The binder covered a patch of a DUF5329 domain-containing protein from Cellvibrionaceae where helices, strands and loops meet. This surface was rich in arginine, with small polar residues and a few hydrophobic side chains in between. The binder was a helical miniprotein of 63 residues.

Target sequence: MLVSSHAATAADQQTEAEREIQYLITFVADSGASFVRNGTAHDAKEAAGHLAMKYRNASRYAKTADDFIDNLASKSSITRRLYTVTTADGRELTASEWLHSALDEYRQSVSASSP

Starting binder sequence: NKEKKIKVLKKIIKLYKEIILELQKQGKDPDEYEKDFFEKHDELYELLKESGKDPEKVAAIFI

Folding the sequences together gives this model.
């Protein structure tokens, strides 16, 4: 009898941090928000793609979702300018504030679902 | 030759950083160069690991 080694190996590597980071990237992609980097506005899909690119190339600095927000998703690593967001309903805030709030809500929803 | 590639990558990363900062001074969008910077930095990080070096001592200054 063959046991699928591919599925077991791939499936057991997902971590809570990776789940939370993927949630945040998808949250951005689906938000309809405008994301400003270095003075230029990007739509929600472009913003999510940029964060995914940073995570893919610098995941060593994102061992938790909190680290992902603080080290990769809050500001340009080179210019040091903060990322800002205008939400679909017109609220303006930093990307850090917005993503930490989204992460907190996600974590509360997961805790409320678990007996 | 890993040592030559490491030296070249370090030069490329330094140039991208300088370009990004100059574009910012000019009020221009550095986004494509930031993307390239992260890709080259990751390449350097992995090459340092493969060479038995501590990438955090060498490459951490680029984050």
């Amino acid at each position: 009898m063959l046991v699928s080694s591919h599925a077991a190996t791939a499936a057991d590597q997902q971590t809570e941090a990776e789940r939370e980071i993927q949630y945040l990237i998808t949250f951005v992609a689906d938000s309809g928000a405008s994301f400003v980097r270095n003075g230029t506005a990007h739509d929600a899909k472009e913003a999510a793609g940029h964060l995914a690119m940073k995570y893919r190339n610098a995941s060593r600095y994102a061992k938790t979702a909190d680290d992902f927000i603080d080290n990769l998703a809050s500001k340009s690593s080179i210019t040091r300018r903060l990322y800002t967001v205008t939400t679909a309903d017109g609220r303006e805030l930093t990307a850090s504030e917005w993503l930490h709030s989204a992460l907190d809500e996600y974590r509360q929803s997961v805790s409320a679902s678990s007996p | 030759n890993k040592e030559k590639k490491i030296k070249v990558l370090k030069k490329i990363i330094k140039l991208y950083k300088e370009i990004i900062l100059e574009l910012q001074k000019q009020g221009k969008d550095p986004d494509e160069y930031e993307k390239d910077f992260f890709e080259k930095h990751d390449e350097l990080y992995e090459l340092l690991k493969e060479s038995g070096k501590d990438p955090e001592k060498v490459a951490a200054i680029f984050i």

All structures were computed, and every effect on binding was inferred from those models rather than measured. Each candidate added mutations to the baseline, the best binder so far, and was compared with it. Mutations always refer to the binder, and the residues they touch belong to the target.

The first candidate was Leu21Trp+Glu34Gln+Glu39Ala. In the binder's first helix, Leu21 lay against target Ile78; in its second, Glu34 hydrogen-bonded to Asn38 and Ser76, and Glu39 grazed Asn57. The mutations greatly weakened predicted binding. No reliable complex emerged, so crowding by tryptophan and loss of the glutamate's charge were only possible explanations.

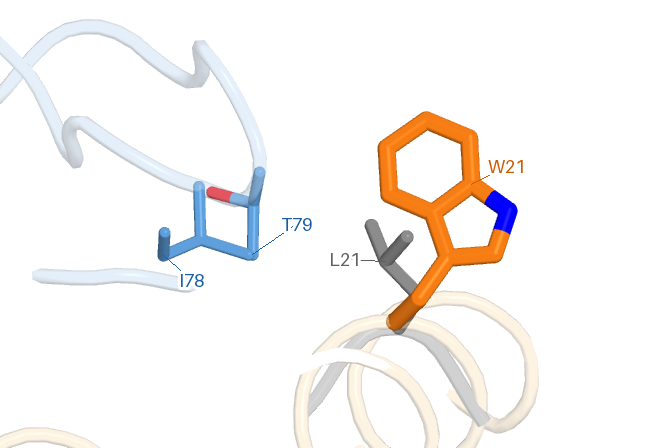
Leu21Trp near target Ile78 and Thr79, overlaid on the earlier pose, with the old side chain gray, the new one orange and target residues blue. Here and below, any dashes link polar atoms that lie close in one sampled model; only those that persist from model to model count as bonds in the text.

Glu34Met+Glu39Asp replaced the same glutamates, one bonded to target Asn38 and Ser76, the other at the edge of Asn57. Computationally, this binder fared far worse than the baseline. Its placement was uncertain, but methionine could hardly have reproduced a carboxylate's hydrogen bonds.

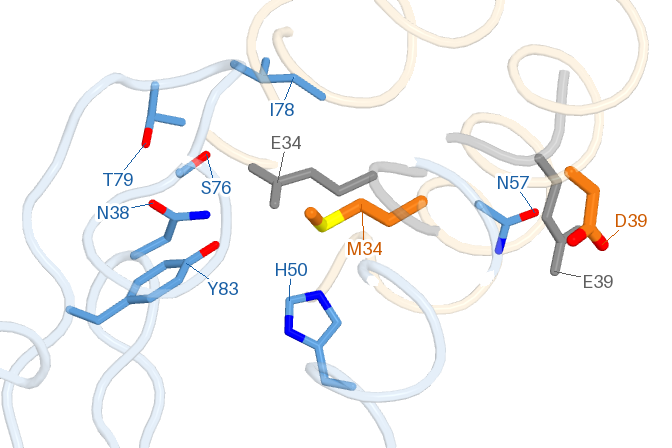
Glu34Met+Glu39Asp with target residues including Asn38, Asn57, Ser76 and Ile78.

Asp42Tyr+Tyr45Asp swapped residue types along the second helix. Asp42 had touched target Asn57 and formed a salt bridge with Arg60, against which Tyr45 rested. Predicted affinity showed no real departure from the baseline. Tyr42 still met Asn57 and Asp45 took over the salt bridge, perhaps compensating, although binder His41 lost its hydrogen bond to Arg60.

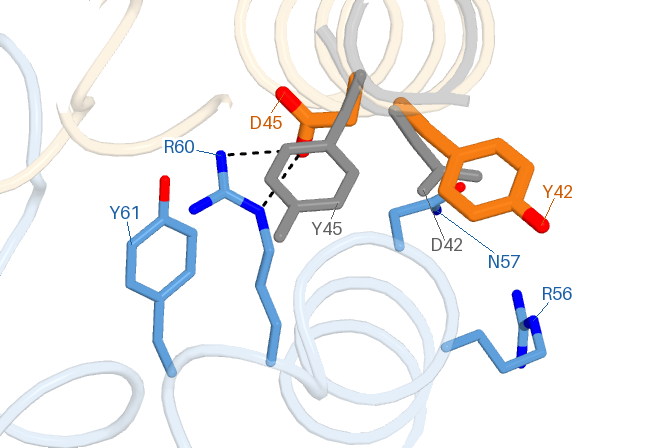
Asp42Tyr+Tyr45Asp beside target Arg56, Asn57, Arg60 and Tyr61.

Ile20Val+Phe62Leu shrank two hydrophobic residues: Ile20, which touched target Ile78, and Phe62, in the third helix, which had no lasting partner. The pair was a predicted gain for binding and became the baseline. Val20 kept its contact, Leu62 brushed Ser77 and Arg80, and binder Ile61 now leaned on target Tyr61 and made a backbone hydrogen bond to it. The smaller side chains may have let the third helix settle closer.

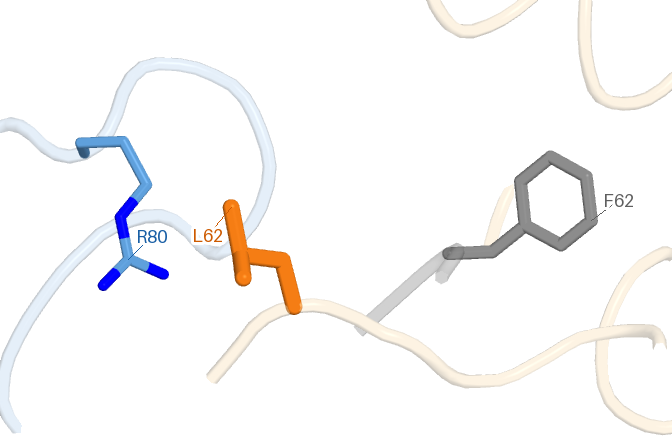
Phe62Leu near target Arg80, with the old binder overlaid on the new pose.

Asp31Gly+Ile63Ala removed an aspartate paired with target Arg37 and trimmed the terminal isoleucine, which touched Tyr61 and Asn71 and bonded to Arg80 through its backbone. The computed change in binding was a large decrease. The model offered no trustworthy pose; lost polar contacts, a floppier helix or reduced packing could each have contributed.

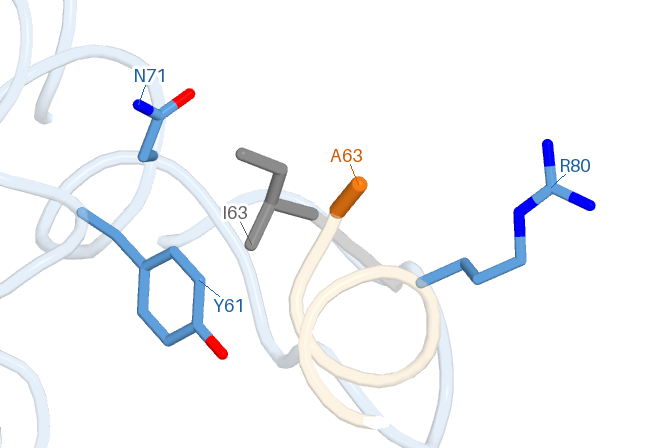
Ile63Ala with target Tyr61, Asn71 and Arg80.

Next came Gln24Asp+Lys35Asp+Phe38Ile. Binder Gln24 had rested on target Thr79 and Arg81, Lys35 on Met53, and Phe38 on Met53, Lys54, Ala58 and Ser77. Following these mutations, the binder was predicted to bind more strongly, and all three were kept. Asp24 formed a salt bridge with Arg81, Asp35 formed one with Arg37 and hydrogen-bonded to His50, and Ile38 retained most of the packing. Binder Asp31 gained hydrogen bonds to Asn38 and His42, while Ile61 left Tyr61. Matching acids to arginines probably helped, though no mutation was tested alone.

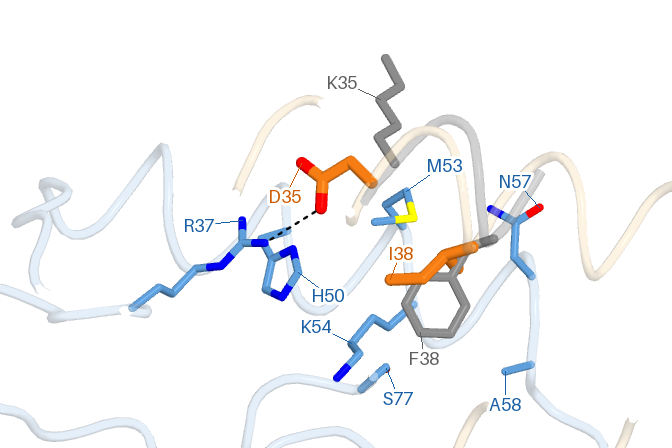
Phe38Ile+Lys35Asp among target residues including Arg37, His50, Met53 and Lys54.

Val20Glu+Leu21Tyr+Glu39Lys altered two residues lying against target Ile78 and one that skimmed Met53 and Asn57. The combination sharply weakened modelled binding. Glu20 reached Thr79 and paired with Arg81, but Tyr21 found no stable partner and binder Lys17 also left Ile78. A new salt bridge apparently could not repay the loss of hydrophobic cover.

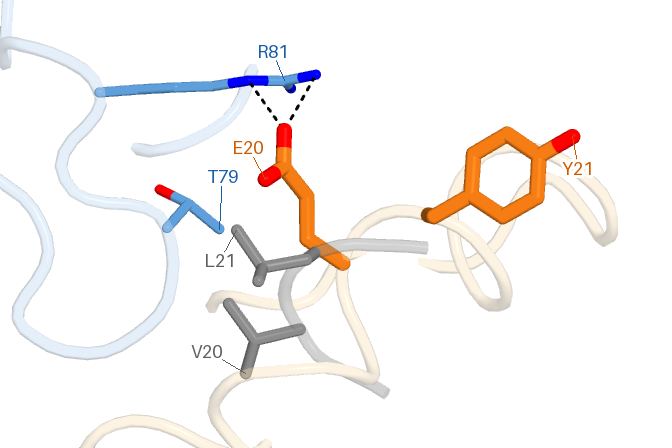
Val20Glu+Leu21Tyr near target Thr79 and Arg81, with the old binder overlaid on the new pose.

Leu21Ile+Phe37Asn changed residues in different helices that both touched target Ile78. In the calculations, this binder bound much less favorably than the baseline. No dependable pose was found, but replacing an aromatic ring with a small amide plausibly undid the greasy cradle around Ile78.

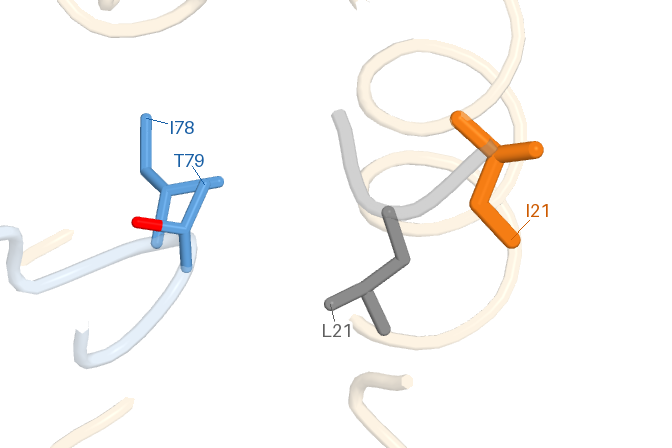
Leu21Ile beside target Ile78 and Thr79.

Glu34Thr+Asp42Met replaced two acids. By now Glu34 paired with target Arg37, touched Ser76 and Ile78, and hydrogen-bonded to Ser76 and the backbone of Ser77 and Ile78; Asp42 still met Asn57 and Arg60. Predicted affinity declined steeply. The complex could not be modelled with confidence, but threonine was probably unable to supply that network.

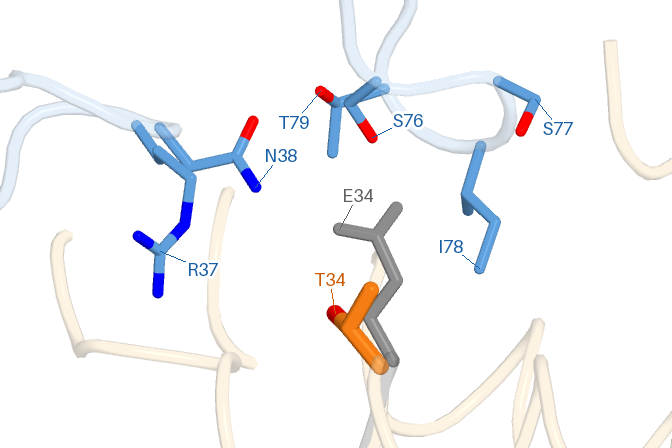
Glu34Thr with target Arg37, Asn38 and the loop from Ser76 to Thr79.

Asn1Ser+Lys53Arg changed two binder loop residues without persistent target contacts. The pair was binding-neutral in the models. Neither replacement engaged the target, which likely explained the indifference.

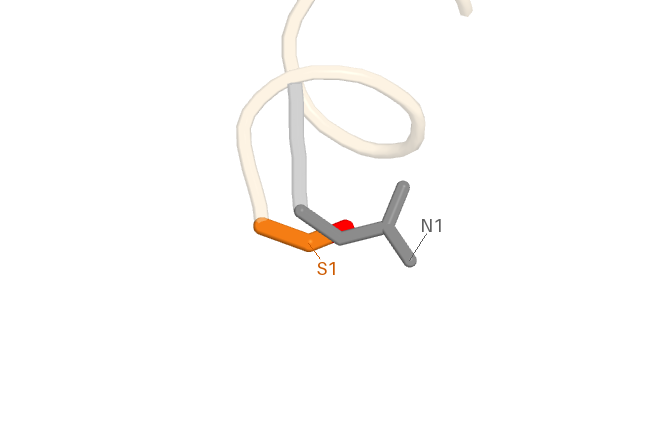
Asn1Ser, with no target residue near enough to draw.

Asp42Asn+Ile63Leu neutralized the partner of target Arg60 and reshaped the residue touching Tyr61, Asn71 and Arg80. The computed change in binding was negligible. Asn42 hydrogen-bonded to Arg60, and Leu63 kept Tyr61 and the backbone bond to Arg80 while losing Asn71. The salt bridge at position 42 thus seemed dispensable.

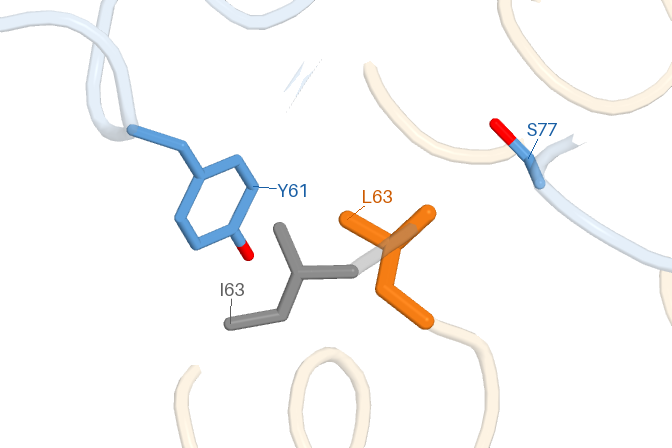
Ile63Leu near target Tyr61 and Ser77, with the old binder overlaid on the new pose.

Glu39Leu+Ile61Ser involved glancing contacts, Glu39 with target Met53 and Asn57, and Ile61 with Ser77 and Arg80. Afterwards the binder was expected to bind about as strongly as before. Leu39 settled against Asn57 and Ser61 just reached Ser77, suggesting that these rim positions contributed little.

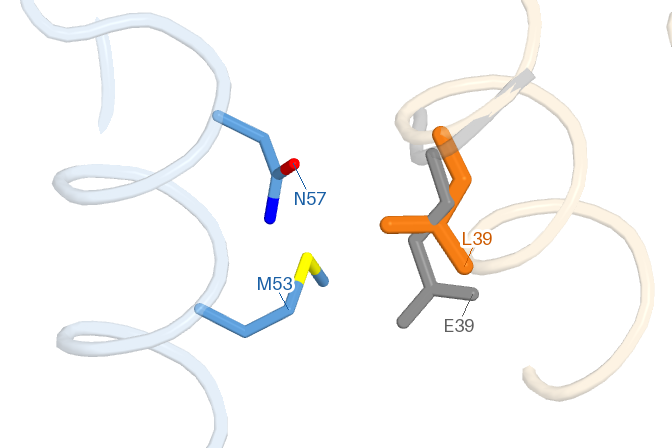
Glu39Leu beside target Met53 and Asn57.

Asp24Lys+Asp42Lys reversed the charges facing target Arg81 and Arg60. It weakened predicted binding severely. Lys24 lost steady contact with the target and Lys42 kept only Asn57. Binder Lys17 and Leu21 also slipped off Ile78, so repulsion by the arginines may have displaced the first helix.

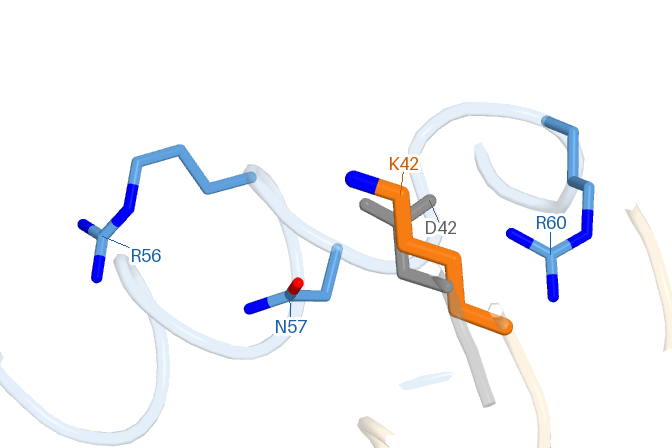
Asp42Lys facing target Arg56, Asn57 and Arg60.

In Lys17Arg+Asp42Gly+Ile63Val, the old residues had touched target Ile78 (Lys17), Asn57 and Arg60 (Asp42), and Tyr61, Asn71 and Arg80 (Ile63). Computationally, this binder bound comparably to the baseline. Arg17 stayed on Ile78, Val63 held Tyr61 and Arg80, and binder Glu39 moved against Met53. Gly42 merely grazed Asn57, again implying that its side chain was not needed.

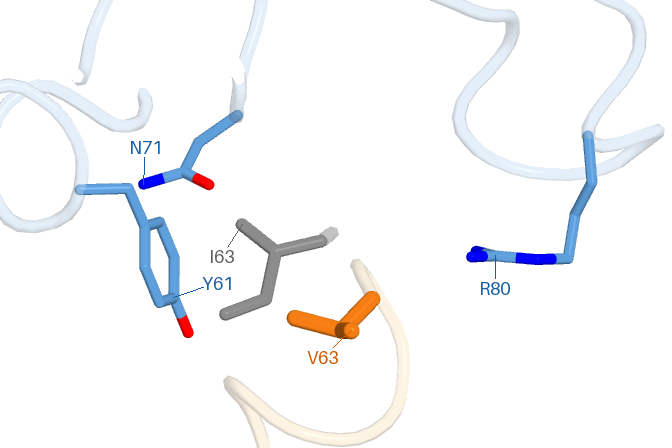
Ile63Val with target Tyr61, Asn71 and Arg80.

Glu34Asp+Asp42Gln+Val58Leu shortened the glutamate bonded to the target's Ser76 loop, replaced the partner of Arg60, and enlarged a valine with no regular target contact. Modelled affinity fell far below the baseline. Gln42 hydrogen-bonded to Arg60 and Leu58 stayed clear, but Asp34 only brushed Asn38, Ser76 and Ile78, and binder Asp31 lost its bond to Asn38. Position 34 seemed to require reach as well as charge.

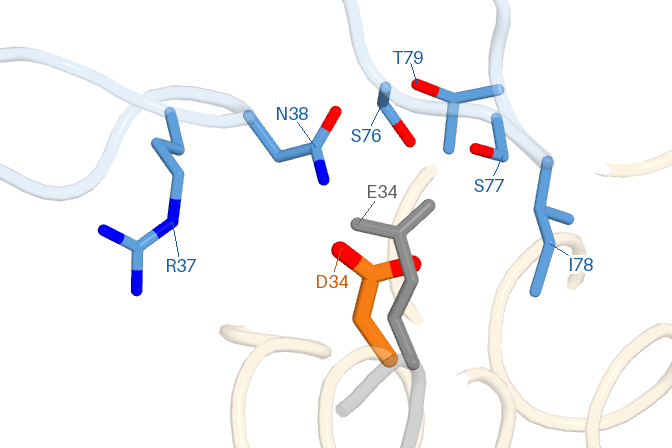
Glu34Asp with target Arg37, Asn38 and the loop from Ser76 to Thr79.

Asp31Asn+Asp42Gly removed two negative charges. Asp31 had paired with target Arg37 and hydrogen-bonded to Asn38 and His42, while Asp42 had met Asn57 and Arg60. This was a predicted gain, and both mutations entered the baseline. Asn31 hydrogen-bonded to Asn38 and the backbone of Arg37, and Gly42 scarcely reached Asn57. Binder Asp29 gained a bond to Thr40, Glu39 closed on Met53, and Glu34 traded its Arg37 salt bridge for a bond to Asn38. Unlike a carboxylate, an amide can donate hydrogen bonds, which may have suited the target's strand, although Asn31 was never tested alone.

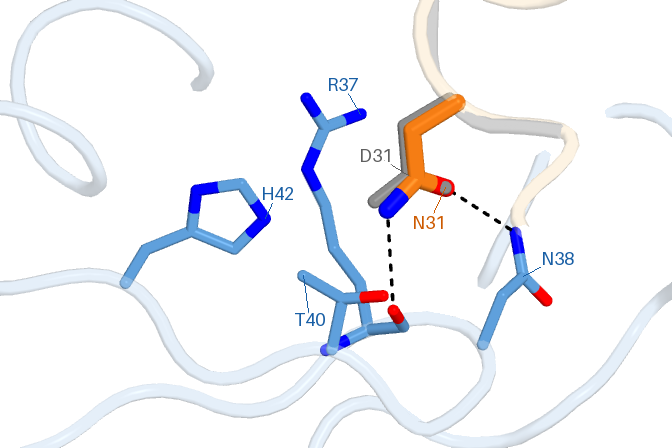
Asp31Asn beside target Arg37, Asn38, Thr40 and His42.

Tyr16Leu+Ala59Asp changed a tyrosine with no sustained target contact and an alanine that touched target Tyr61 and bonded to it through the backbone. The computed change in binding was essentially none. Neither new residue held the target, so the contact at position 59 appeared expendable.

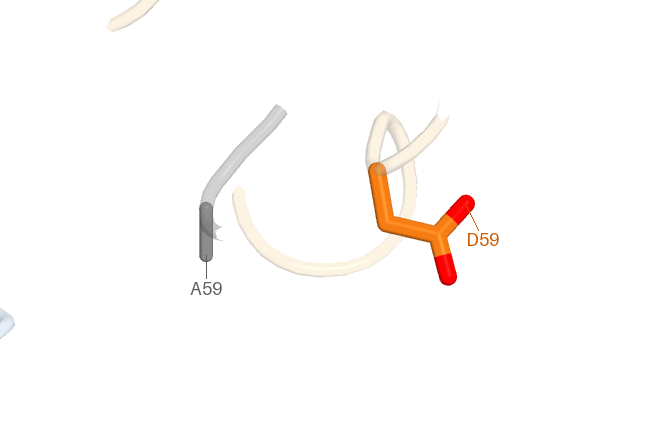
Ala59Asp, with the old binder overlaid on the new pose and no target residue near enough to draw.

Asn31Gln+Tyr45Gln lengthened the amide bonded to target Arg37 and Asn38 and removed the ring resting on Arg60. Following this, the binder was predicted to bind much more weakly. Gln31 touched only His42, and binder Asp29 lost its bond to Thr40. Arg60 gained polar partners in Gln45 and binder Glu56, so the likelier trouble was that the longer amide missed the strand's hydrogen bonds.

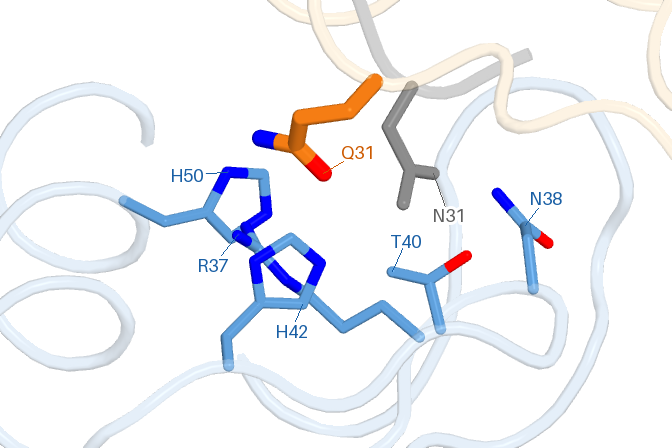
Asn31Gln with target Arg37, Asn38, Thr40, His42 and His50.

Val20Leu+Pro30Gln+Ala59Trp enlarged residues touching target Ile78, Asn38 and Tyr61, respectively. The mutations markedly weakened modelled binding. All three kept their partners, so their own contacts did not explain the result. Elsewhere, binder Asp29 left Thr40 and Glu34 lost its bond to the Ile78 backbone while regaining Arg37, hinting at a shifted fit.

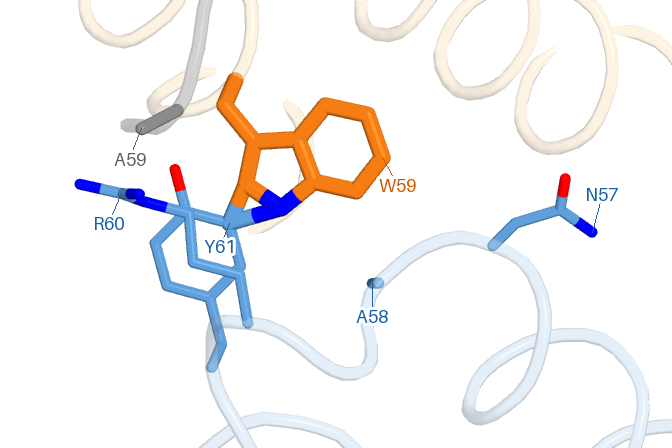
Ala59Trp near target Asn57, Ala58, Arg60 and Tyr61.

The best design overall carried Ile20Val+Gln24Asp+Asp31Asn+Lys35Asp+Phe38Ile+Asp42Gly+Phe62Leu. It was predicted to bind far better than the starting binder, with a confidently modelled interface.

Final binder sequence: NKEKKIKVLKKIIKLYKEIVLELDKQGKDPNEYEDDFIEKHGELYELLKESGKDPEKVAAILI

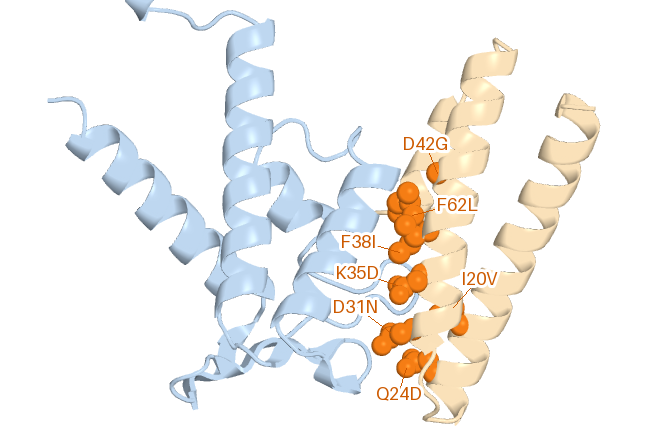
The whole final complex, with the target pale blue, the binder pale orange and side chains that differ from the start as orange spheres.

Since mutations always came in groups, the lessons for single positions remained inferences. The predictions favored, above all, a glutamate at binder position 34, long enough to hydrogen-bond with the target's Ser76 to Ile78 loop. Beside it, they favored hydrophobic cover for target Ile78 from Val20, Leu21 and Phe37, helped by Lys17. Every candidate that replaced Glu34 or Leu21 was predicted to be far worse.

Around that center, the models favored acids at positions 24 and 35 for target Arg81 and Arg37, a short amide at 31 for the Arg37 backbone and Asn38, and Asp29 against Thr40. Hydrophobic Ile38 suited Met53 and Lys54, and isoleucine, leucine or valine at 63 suited Tyr61. Position 42 needed no salt bridge, and the rim was comparatively forgiving. The predictions argued against lysines facing the target's arginines, bulky or polar replacements around Ile78, and changes in side-chain length at 31 or 34.